# Redesigning a nanobody against an Mrr domain-containing protein

The target is the restriction endonuclease type IV Mrr domain-containing protein from Bacteria.

Target sequence: MGKFAEYQLATDFRSRKRFPLSVYFNGLPDTDIANTPLNIIEVKQRVKFQRQDGKEMEIDVMALSDDNRVVLVEVKKRNERVGITVVKDFLEKCNTYATMFADKKIMPAFLSTGGFTEEALLFCEDKEIGTAEKIEYFV

Starting nanobody: QVQLQESGGGLVQAGGSLRLSCAASGSISSNYFWTWYRQAPGKQREWVATMFDDGDPRYASSVEGRFTLSRDNAKNTVYLQMNSLKPEDTAVYYCNLRDFTSSYWGQGTQVTVSS

Here is the predicted structure of the unmutated complex.
């Protein structure tokens, strides 16, 4: 079921004209970069990258805008709430991406249909990771 | 707004050492992390090392074991200790300080390693 949520989000990104990321995710910083509507020109799913330690990492959904912003999304569709350890793993992926692509503005986001622990939500807010718990209105 | 000042570059013989510094002025949030990149003439900019706020330093394989990244939070400064230098380390070294959406670059400092 995580693949369905991922697929629906990617499809919606591909079809939607200019939109602010806050349509989908909460807890975004109140900045010009975060508030400016996105014009998505490319969406990739399950994008693999090689980490510095030789291991691979995978980004579930990656959406590139026409203004050098990239949305990196982790998607979990489970009954269980996502804890801080899982969010920290996602943060590591985003940080690694940032060192590989120094010119990109990165908009990290985490979709968990099972929700988040309170600790994980506070961590996301501190690290400016957008969060979502619902898949409703991906049209 | 953040400004970065690099220093410590120069000319050194192969096998020698240099210590680069990058000092930041202005306000820095805890979400910012430090990276050194280098660029040799005619080549793309290459990642060298990153210091995350709450993690260990990470290094490119070409420099691991020879370079050491450290920081002094009181001075908002990072250091790149470069040992056992090789001619292929010759490049302009750039300090970068960023979070996900803001990115600040120094002017670069030249490192030249003669054989």
């Amino acid at each position: 079921m995580g693949k369905f949520a991922e697929y629906q989000l990617a499809t919606d990104f591909r079809s939607r004209k200019r939109f602010p990321l806050s349509v989908y995710f909460n807890g975004l910083p109140d900045t010009d970069i975060a508030n400016t509507p996105l014009n998505i020109i490319e969406v990739k799913q399950r994008v693999k990258f090689q980490r510095q330690d030789g291991k691979e990492m995978e980004i579930d959904v990656m959406a590139l805008s026409d203004d050098n912003r990239v949305v990196l999304v982790e998607v979990k569709k489970r009954n269980e709430r996502v804890g801080i350890t899982v969010v920290k793993d996602f943060l590591e992926k985003c940080n690694t991406y940032a060192t590989m692509f120094a010119d990109k503005k990165i908009m990290p986001a985490f979709l968990s249909t099972g929700g988040f622990t309170e600790e994980a939500l506070l961590f996301c807010e501190d690290k400016e990771i957008g969060t979502a718990e619902k898949i409703e209105y991906f049209v | 707004q953040v400004q970065l000042q690099e220093s410590g570059g120069g000319l050194v013989q192969a096998g020698g050492s240099l210590r680069l510094s990058c000092a930041a002025s202005g306000s820095i949030s805890s979400n910012y992390f430090w990276t050194w990149y280098r660029q040799a003439p005619g080549k793309q900019r290459e990642w060298v090392a990153t210091m995350f706020d709450d993690g260990d330093p990470r290094y490119a394989s070409s420099v691991e074991g020879r370079f050491t990244l450290s920081r002094d939070n009181a001075k908002n400064t990072v250091y790149l200790q470069m040992n056992s230098l090789k001619p292929e380390d010759t490049a302009v070294y750039y300090c970068n300080l960023r979070d996900f959406t803001s990115s600040y670059w120094g002017q670069g400092t030249q490192v030249t390693v003669s054989s």

Every structure and every effect described here is computed, with complexes predicted and then judged at the binding interface; nothing has been measured. Residues are numbered sequentially along each chain shown.

## Thr35His, Arg98Gly, Phe100Gly and Ser103Gly

The model suggests that this four-substitution mutant leaves affinity for the target much lower than before, so the working design stays as it was. Thr35, in CDR1, lightly touches target Thr99. The other three sit in CDR3: the Arg98 side chain hydrogen-bonds to the backbone of target Ala102 and Lys104, Phe100 packs against Leu91, Cys94, Ile106 and Pro108, and Ser103 brushes Ala102. In the mutant the nanobody docks differently, with only light contacts near Ile84, Thr85 and Glu119. The glycines remove a charged and an aromatic side chain, a likely but unseparated contribution.

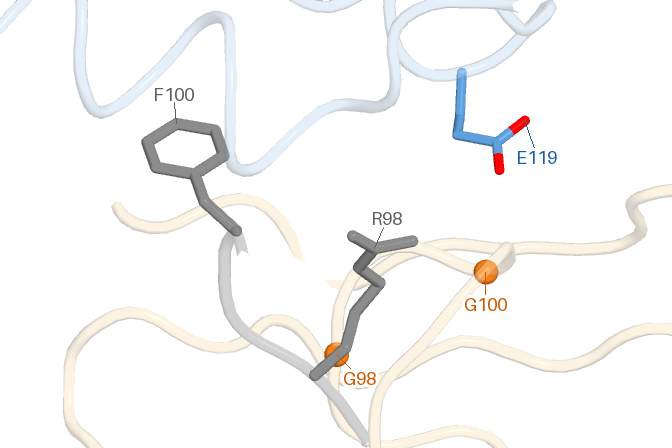
Arg98Gly and Phe100Gly near target Glu119, with the old binder laid onto the new pose; old side chains are gray, new ones orange and target residues blue. The close-ups each come from a single predicted structure, whose polar contacts are dashed; the text counts only contacts that most of the models share.

## Phe52Asp

Taken alone, the Phe52Asp variant may well bind the target far less tightly than the working design, and it is dropped. Phe52, in CDR2, packs against target Asn95. With aspartate there, the prediction no longer settles on a reliable complex. A small charged side chain probably cannot replace the aromatic surface.

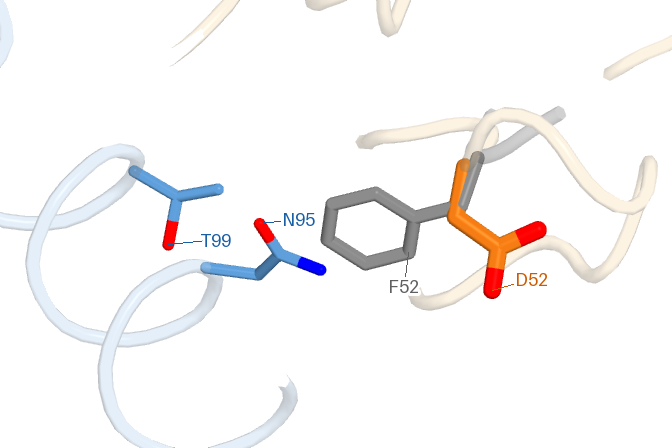
Phe52Asp, laid onto the earlier pose, with target Asn95 and Thr99.

## Phe33Leu and Arg98Leu

Relative to the working design, this pair makes the predicted interaction with the target much weaker, and neither substitution is kept. Phe33, in CDR1, makes light contact with target Asn95, Ala98 and Thr99, while Arg98 supplies its hydrogen bonds to the Ala102 and Lys104 backbone. No dependable pose emerges for the mutant. Leucine's side chain cannot hydrogen-bond, which may matter at 98, but the two changes are not separated.

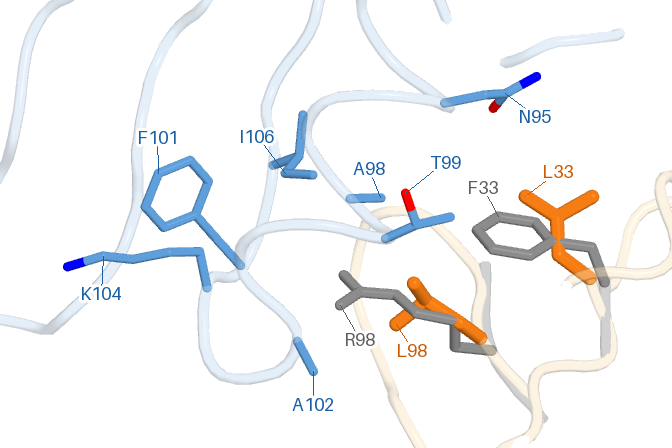
Phe33Leu and Arg98Leu, laid onto the earlier pose, with target Asn95, Ala98, Thr99, Phe101, Ala102, Lys104 and Ile106.

## Phe100His

The model suggests that Phe100His leaves affinity for the target lower than before, a plain loss, and Phe100 stays. Histidine keeps the backbone-to-backbone hydrogen bond with target Ile106 and still packs against Ile106 and Pro108, but contact with Leu91 and Cys94 disappears. Elsewhere, Phe33 now packs on Asn95, and binder Arg58 comes close to target Arg51, a like charge. Histidine's smaller, more polar ring probably suits this largely hydrophobic patch less well.

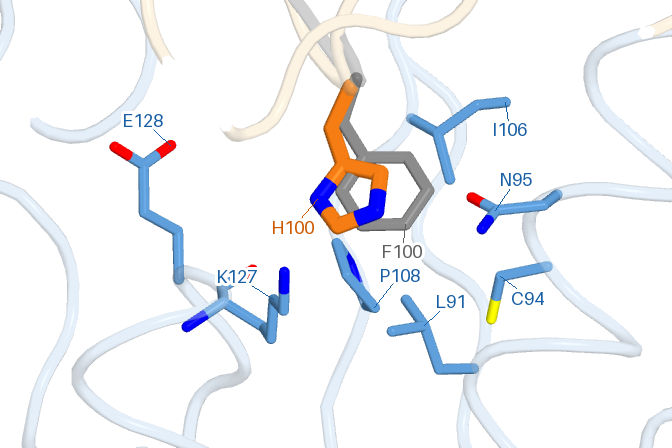
Phe100His with target Leu91, Cys94, Asn95, Ile106, Pro108, Lys127 and Glu128.

## Asn31Ser, Phe52Trp, Arg58Glu and Arg98Thr

Together, these substitutions give a variant that may well bind the target far less tightly than the working design, which is unchanged. Asn31, in CDR1, hydrogen-bonds through its side chain to the backbone of target Asp126; Phe52 packs on Asn95; Arg58, in CDR2, lies lightly against Glu92; and Arg98 holds the Ala102 and Lys104 backbone. The mutant yields no trustworthy complex. Placing a negative charge near Glu92 is a plausible problem, though any of the four could be responsible.

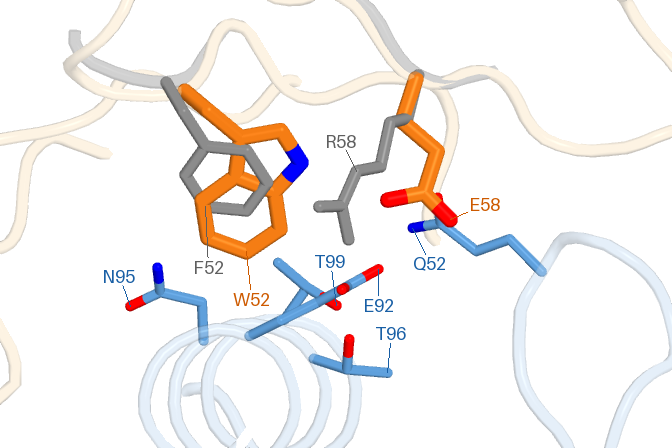
Phe52Trp and Arg58Glu, laid onto the earlier pose, with target Gln52, Glu92, Asn95, Thr96 and Thr99.

## Arg58Leu

Relative to the working design, Arg58Leu makes the predicted interaction with the target much weaker, and arginine is retained. The light contact with target Glu92 gives way to packing against Arg51. Losing a positive charge near Glu92 may contribute, but the contacts alone do not account for so large a drop.

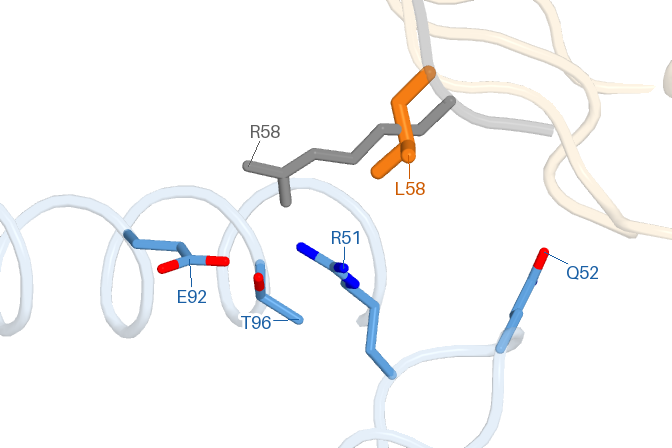
Arg58Leu with target Arg51, Gln52, Glu92 and Thr96.

## Phe52Trp and Phe100Thr

The model suggests that this double mutant leaves affinity for the target much lower than before, and neither change is carried forward. The starting phenylalanines pack on Asn95 from position 52 and on Leu91, Cys94, Ile106 and Pro108 from position 100. The mutant has no reliably predicted pose. Threonine offers far less hydrophobic surface than phenylalanine, a likely handicap at 100, but the pairing leaves the tryptophan's effect unknown.

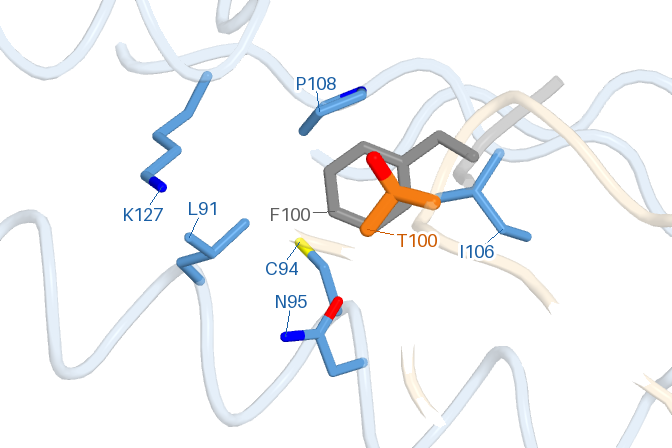
Phe100Thr with target Leu91, Cys94, Asn95, Ile106, Pro108 and Lys127.

## Thr50Lys, Phe52Gly, Phe100Tyr and Thr101Asn

As a set, these substitutions give a variant that may well bind the target far less tightly than the working design, and all four are dropped. Thr50, in CDR2, packs on target Thr99, and Thr101, in CDR3, packs on Ile33; Phe52 and Phe100 make their usual contacts. None can be traced in the mutant, whose pose is uncertain. Glycine at 52 removes the aromatic side chain altogether, one possible cause among four.

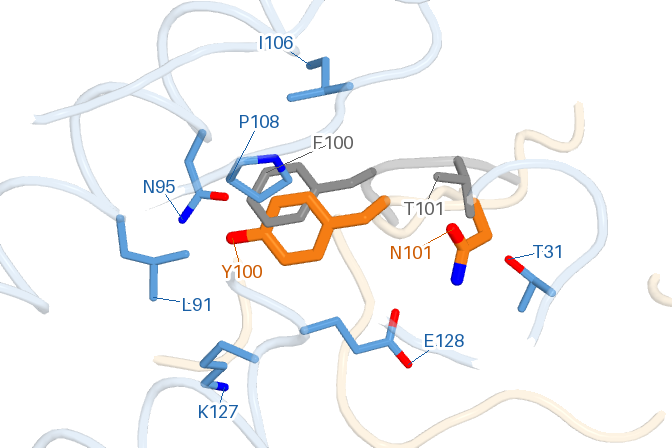
Phe100Tyr and Thr101Asn, laid onto the earlier pose, with target Thr31, Leu91, Asn95, Ile106, Pro108, Lys127 and Glu128.

## Phe100Tyr and Thr101Ser

Relative to the working design, this pair makes the predicted interaction with the target much weaker, so Phe100 and Thr101 remain. Both changes look mild: tyrosine keeps an aromatic ring and serine keeps a hydroxyl. Yet the model finds no convincing complex, leaving no contacts to explain the size of the loss or assign it to either residue.

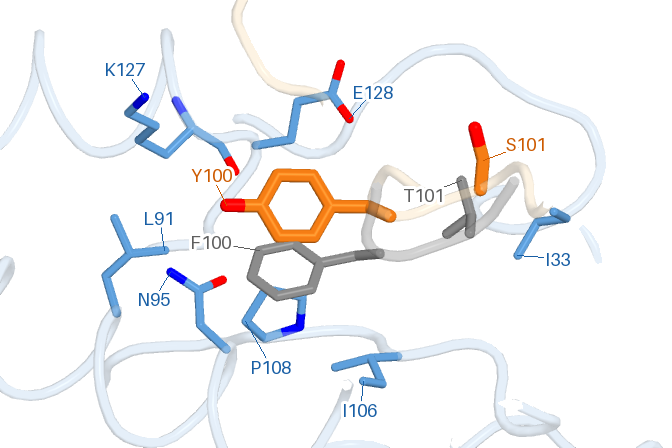
Phe100Tyr and Thr101Ser, laid onto the earlier pose, with target Ile33, Leu91, Asn95, Ile106, Pro108, Lys127 and Glu128.

## Asn31Leu, Phe52Trp, Pro57Ile and Phe100Trp

The model suggests that this four-substitution mutant leaves affinity for the target higher than before, and all four changes enter the working design. Leu31 gives up the hydrogen bond to the Asp126 backbone and packs on Lys127 and Glu128. Trp52 still packs on Asn95. Position 57, in CDR2, has no steady target contact before or after. Trp100 keeps all of phenylalanine's contacts and adds a side-chain hydrogen bond to the Lys127 backbone. Nearby, Trp47 now packs on Thr99, Arg98 also reaches the Phe101 backbone, and Ser103 hydrogen-bonds to the Ala102 backbone. Tryptophan's larger aromatic surface may help, but the gain belongs to the set.

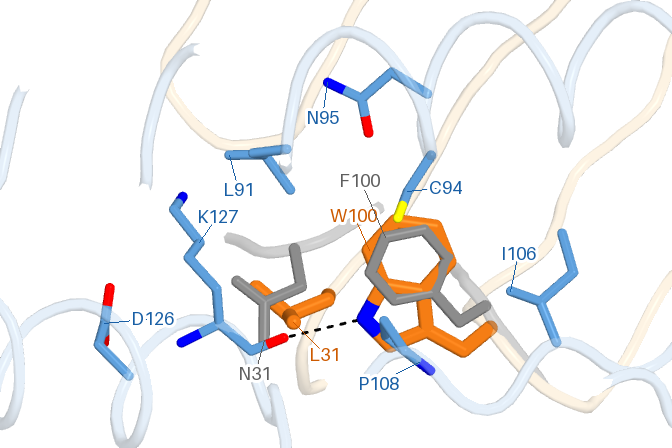
Asn31Leu and Phe100Trp with target Leu91, Cys94, Asn95, Ile106, Pro108, Asp126 and Lys127.

## Arg98Glu

Taken alone, the Arg98Glu variant may well bind the target far less tightly than the working design, and arginine stays. Arg98 now packs on target Ala98 and hydrogen-bonds to the backbone of Phe101, Ala102 and Lys104. With glutamate, no reliable pose is predicted. The shorter side chain of opposite charge is probably a poor substitute for arginine's long, positively charged one.

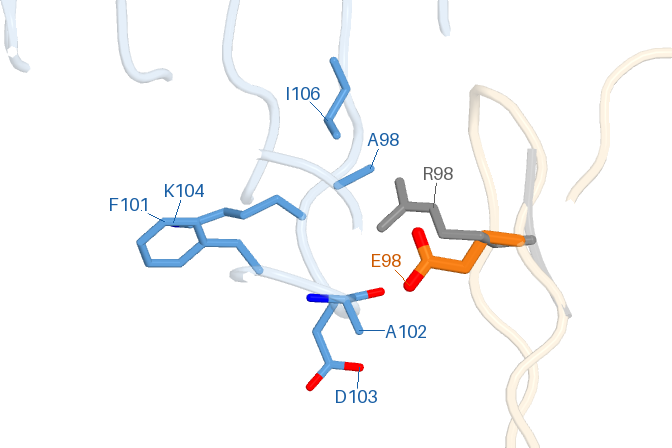
Arg98Glu, laid onto the earlier pose, with target Ala98, Phe101, Ala102, Asp103, Lys104 and Ile106.

## Thr50Ile and Ser103Gly

Relative to the working design, this pair makes the predicted interaction with the target much weaker, and both are discarded. Ile50 still packs on target Thr99, as threonine does. Gly103 has no side chain with which to keep serine's hydrogen bond to the Ala102 backbone. That loss may contribute, but it seems small beside the overall drop, and the pair is not separated.

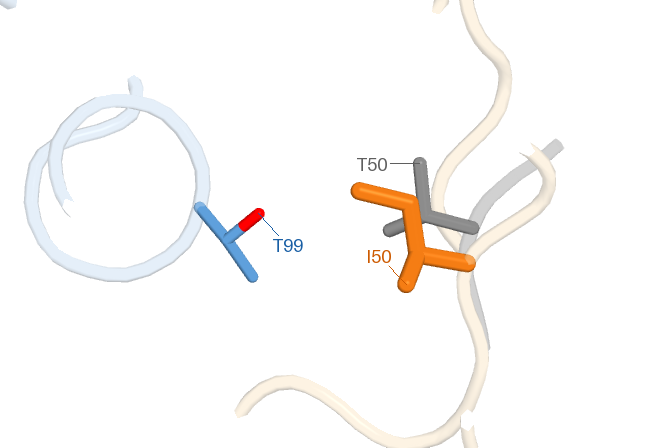
Thr50Ile with target Thr99.

## Asp53Glu

The model suggests that Asp53Glu leaves affinity for the target much lower than before, so aspartate remains. Asp53, in CDR2, forms a salt bridge with target Lys127. Glutamate carries the same charge, yet no dependable complex is predicted. Its extra length may be hard to accommodate here.

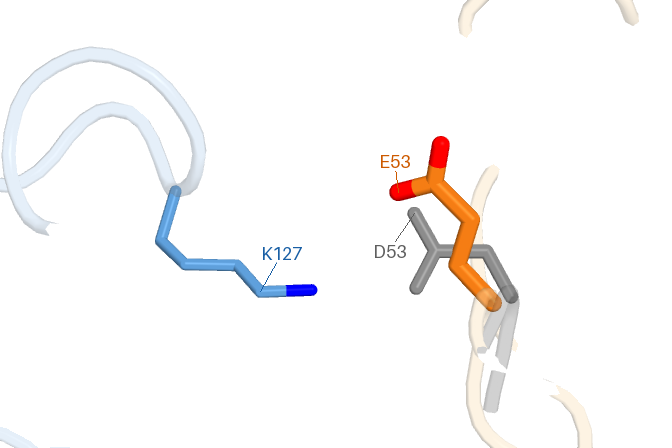
Asp53Glu, laid onto the earlier pose, with target Lys127.

## Arg58Lys

Taken alone, the Arg58Lys variant may well bind the target more tightly than the working design, and it is carried forward. By this stage Arg58 forms a salt bridge with target Glu92; Lys58 makes no steady contact, while Trp52 gains packing on Thr99. Lysine does preserve the positive charge, but the contacts do not clearly explain the improvement.

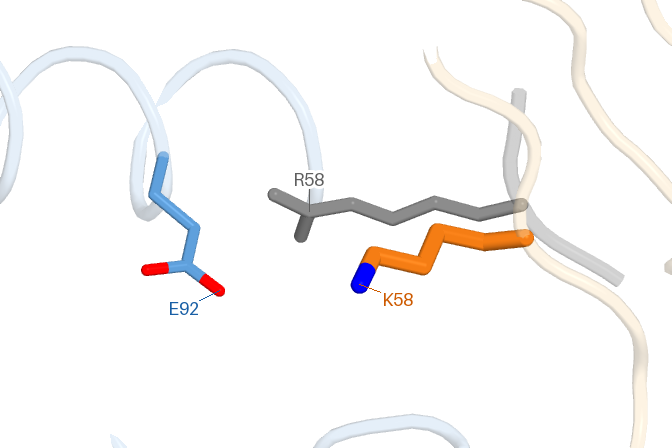
Arg58Lys with target Glu92.

## Phe33Trp and Asp99Ser

Relative to the working design, this pair makes the predicted interaction with the target stronger, and both substitutions are kept. Phe33 lightly touches target Ala98 and Thr99; Trp33 touches only Ala98. Position 99, in CDR3, has no steady target contact with either residue. The contacts therefore do not explain the gain, and neither change can claim it.

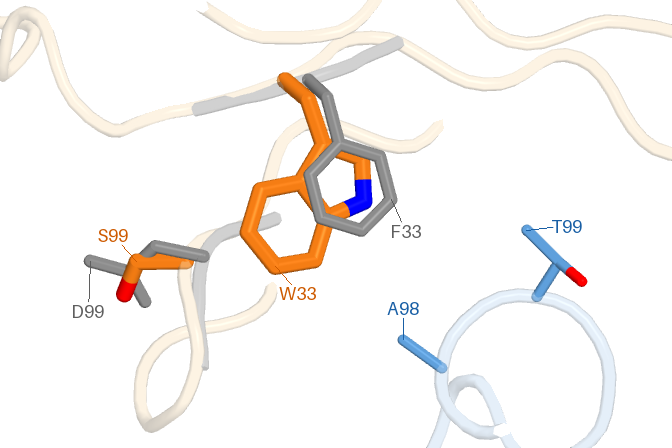
Phe33Trp and Asp99Ser with target Ala98 and Thr99.

## Tyr59Leu, Trp100Tyr, Thr101Ser and Ser103Met

The model suggests that this four-substitution mutant leaves affinity for the target much lower than before, and none of it is kept. Tyr59, in CDR2, hydrogen-bonds through its backbone to target Gln52; Leu59 has no steady contact. Tyr100 retains the packing and the Ile106 backbone pairing, but exchanges the hydrogen bond to the Lys127 backbone for one to Asn95. Ser101 still packs on Ile33. Met103 packs on Asp103 and Lys105 instead of bonding to the Ala102 backbone. The lost hydrogen bonds may matter, but no single change can be blamed.

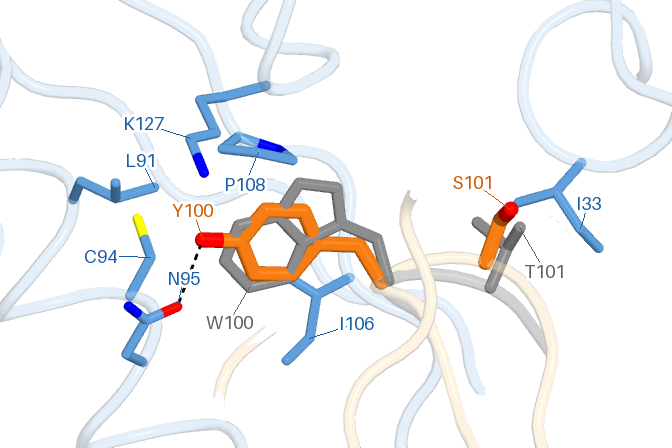
Trp100Tyr and Thr101Ser with target Ile33, Leu91, Cys94, Asn95, Ile106, Pro108 and Lys127.

## Trp100Thr

Taken alone, the Trp100Thr variant may well bind the target far less tightly than the working design, and tryptophan stays. Threonine keeps the backbone pairing with target Ile106 and packing on Ile106 and Pro108, but loses Leu91, Cys94 and the hydrogen bond to the Lys127 backbone. Trp47 and Trp52 also lose Thr99, and Trp105 loses its hydrogen bond to Asp103. New packing by Leu31 on Lys127 and by Trp33 on Asn95 and Ala98 does not compensate. The loss of a large aromatic surface is the likeliest reason.

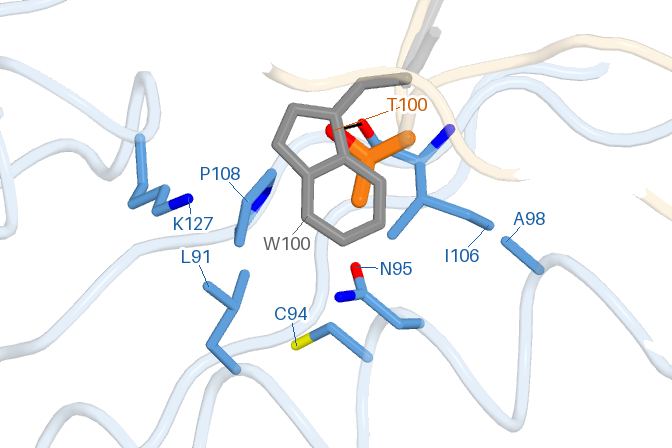
Trp100Thr with target Leu91, Cys94, Asn95, Ala98, Ile106, Pro108 and Lys127.

## Leu31Tyr

Relative to the working design, Leu31Tyr makes the predicted interaction with the target neither stronger nor weaker, and leucine is retained. Leu31 packs on target Glu128. Tyr31 instead packs on Leu91 and Lys127 and hydrogen-bonds to Asn95, while Trp33 gains packing on Ala98 and Thr50 on Thr99. These extra contacts bring no predicted advantage.

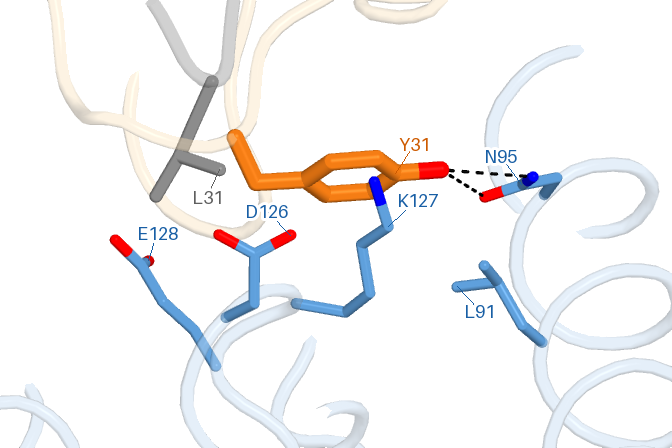
Leu31Tyr with target Leu91, Asn95, Asp126, Lys127 and Glu128.

## The final design

The best design overall is the one reached with Phe33Trp and Asp99Ser. It also carries Asn31Leu, Phe52Trp, Pro57Ile, Arg58Lys and Phe100Trp, and its predicted advantage over the starting nanobody is large.

Final design: QVQLQESGGGLVQAGGSLRLSCAASGSISSLYWWTWYRQAPGKQREWVATMWDDGDIKYASSVEGRFTLSRDNAKNTVYLQMNSLKPEDTAVYYCNLRSWTSSYWGQGTQVTVSS

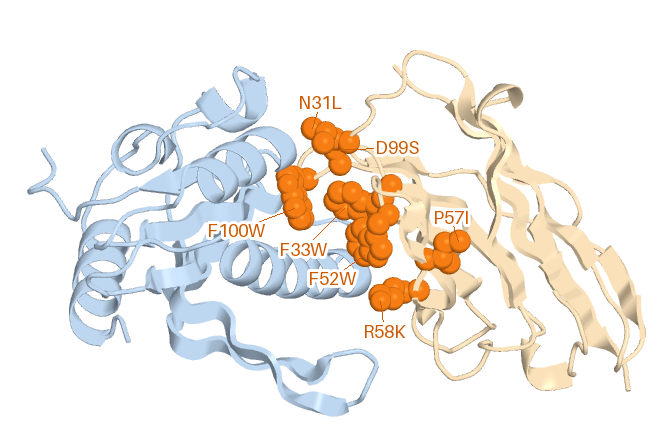
The whole final complex, with the target pale blue, the binder pale orange and the side chains that differ from the start shown as orange spheres.

## What this target wants from a binder

The predictions favor a large aromatic side chain at position 100, set against target Leu91, Cys94, Ile106 and Pro108. Tryptophan is in the best design; histidine and threonine each lose ground on their own. Tyrosine appears only in losing combinations, so its own effect is unresolved.

Position 98 favors arginine, which reaches the target backbone around Ala102 and Lys104. Glutamate fails alone; glycine, leucine and threonine fail only in company. At 53, aspartate opposite Lys127 is favored, and even glutamate is predicted to be costly.

Position 52 favors an aromatic residue near Asn95 and Thr99. Aspartate fails alone, while tryptophan succeeds only within a set. Position 58 favors a positive charge: lysine improves on arginine and leucine does much worse, though lysine's lack of steady contact leaves the reason open. Position 31 tolerates both leucine and tyrosine.

Keeping Ser103 and Tyr59 is the cautious choice, since their replacements appear only in losing groups. Above all, avoid shrinking the aromatic at 100, removing the positive charge at 58 or 98, or altering Asp53.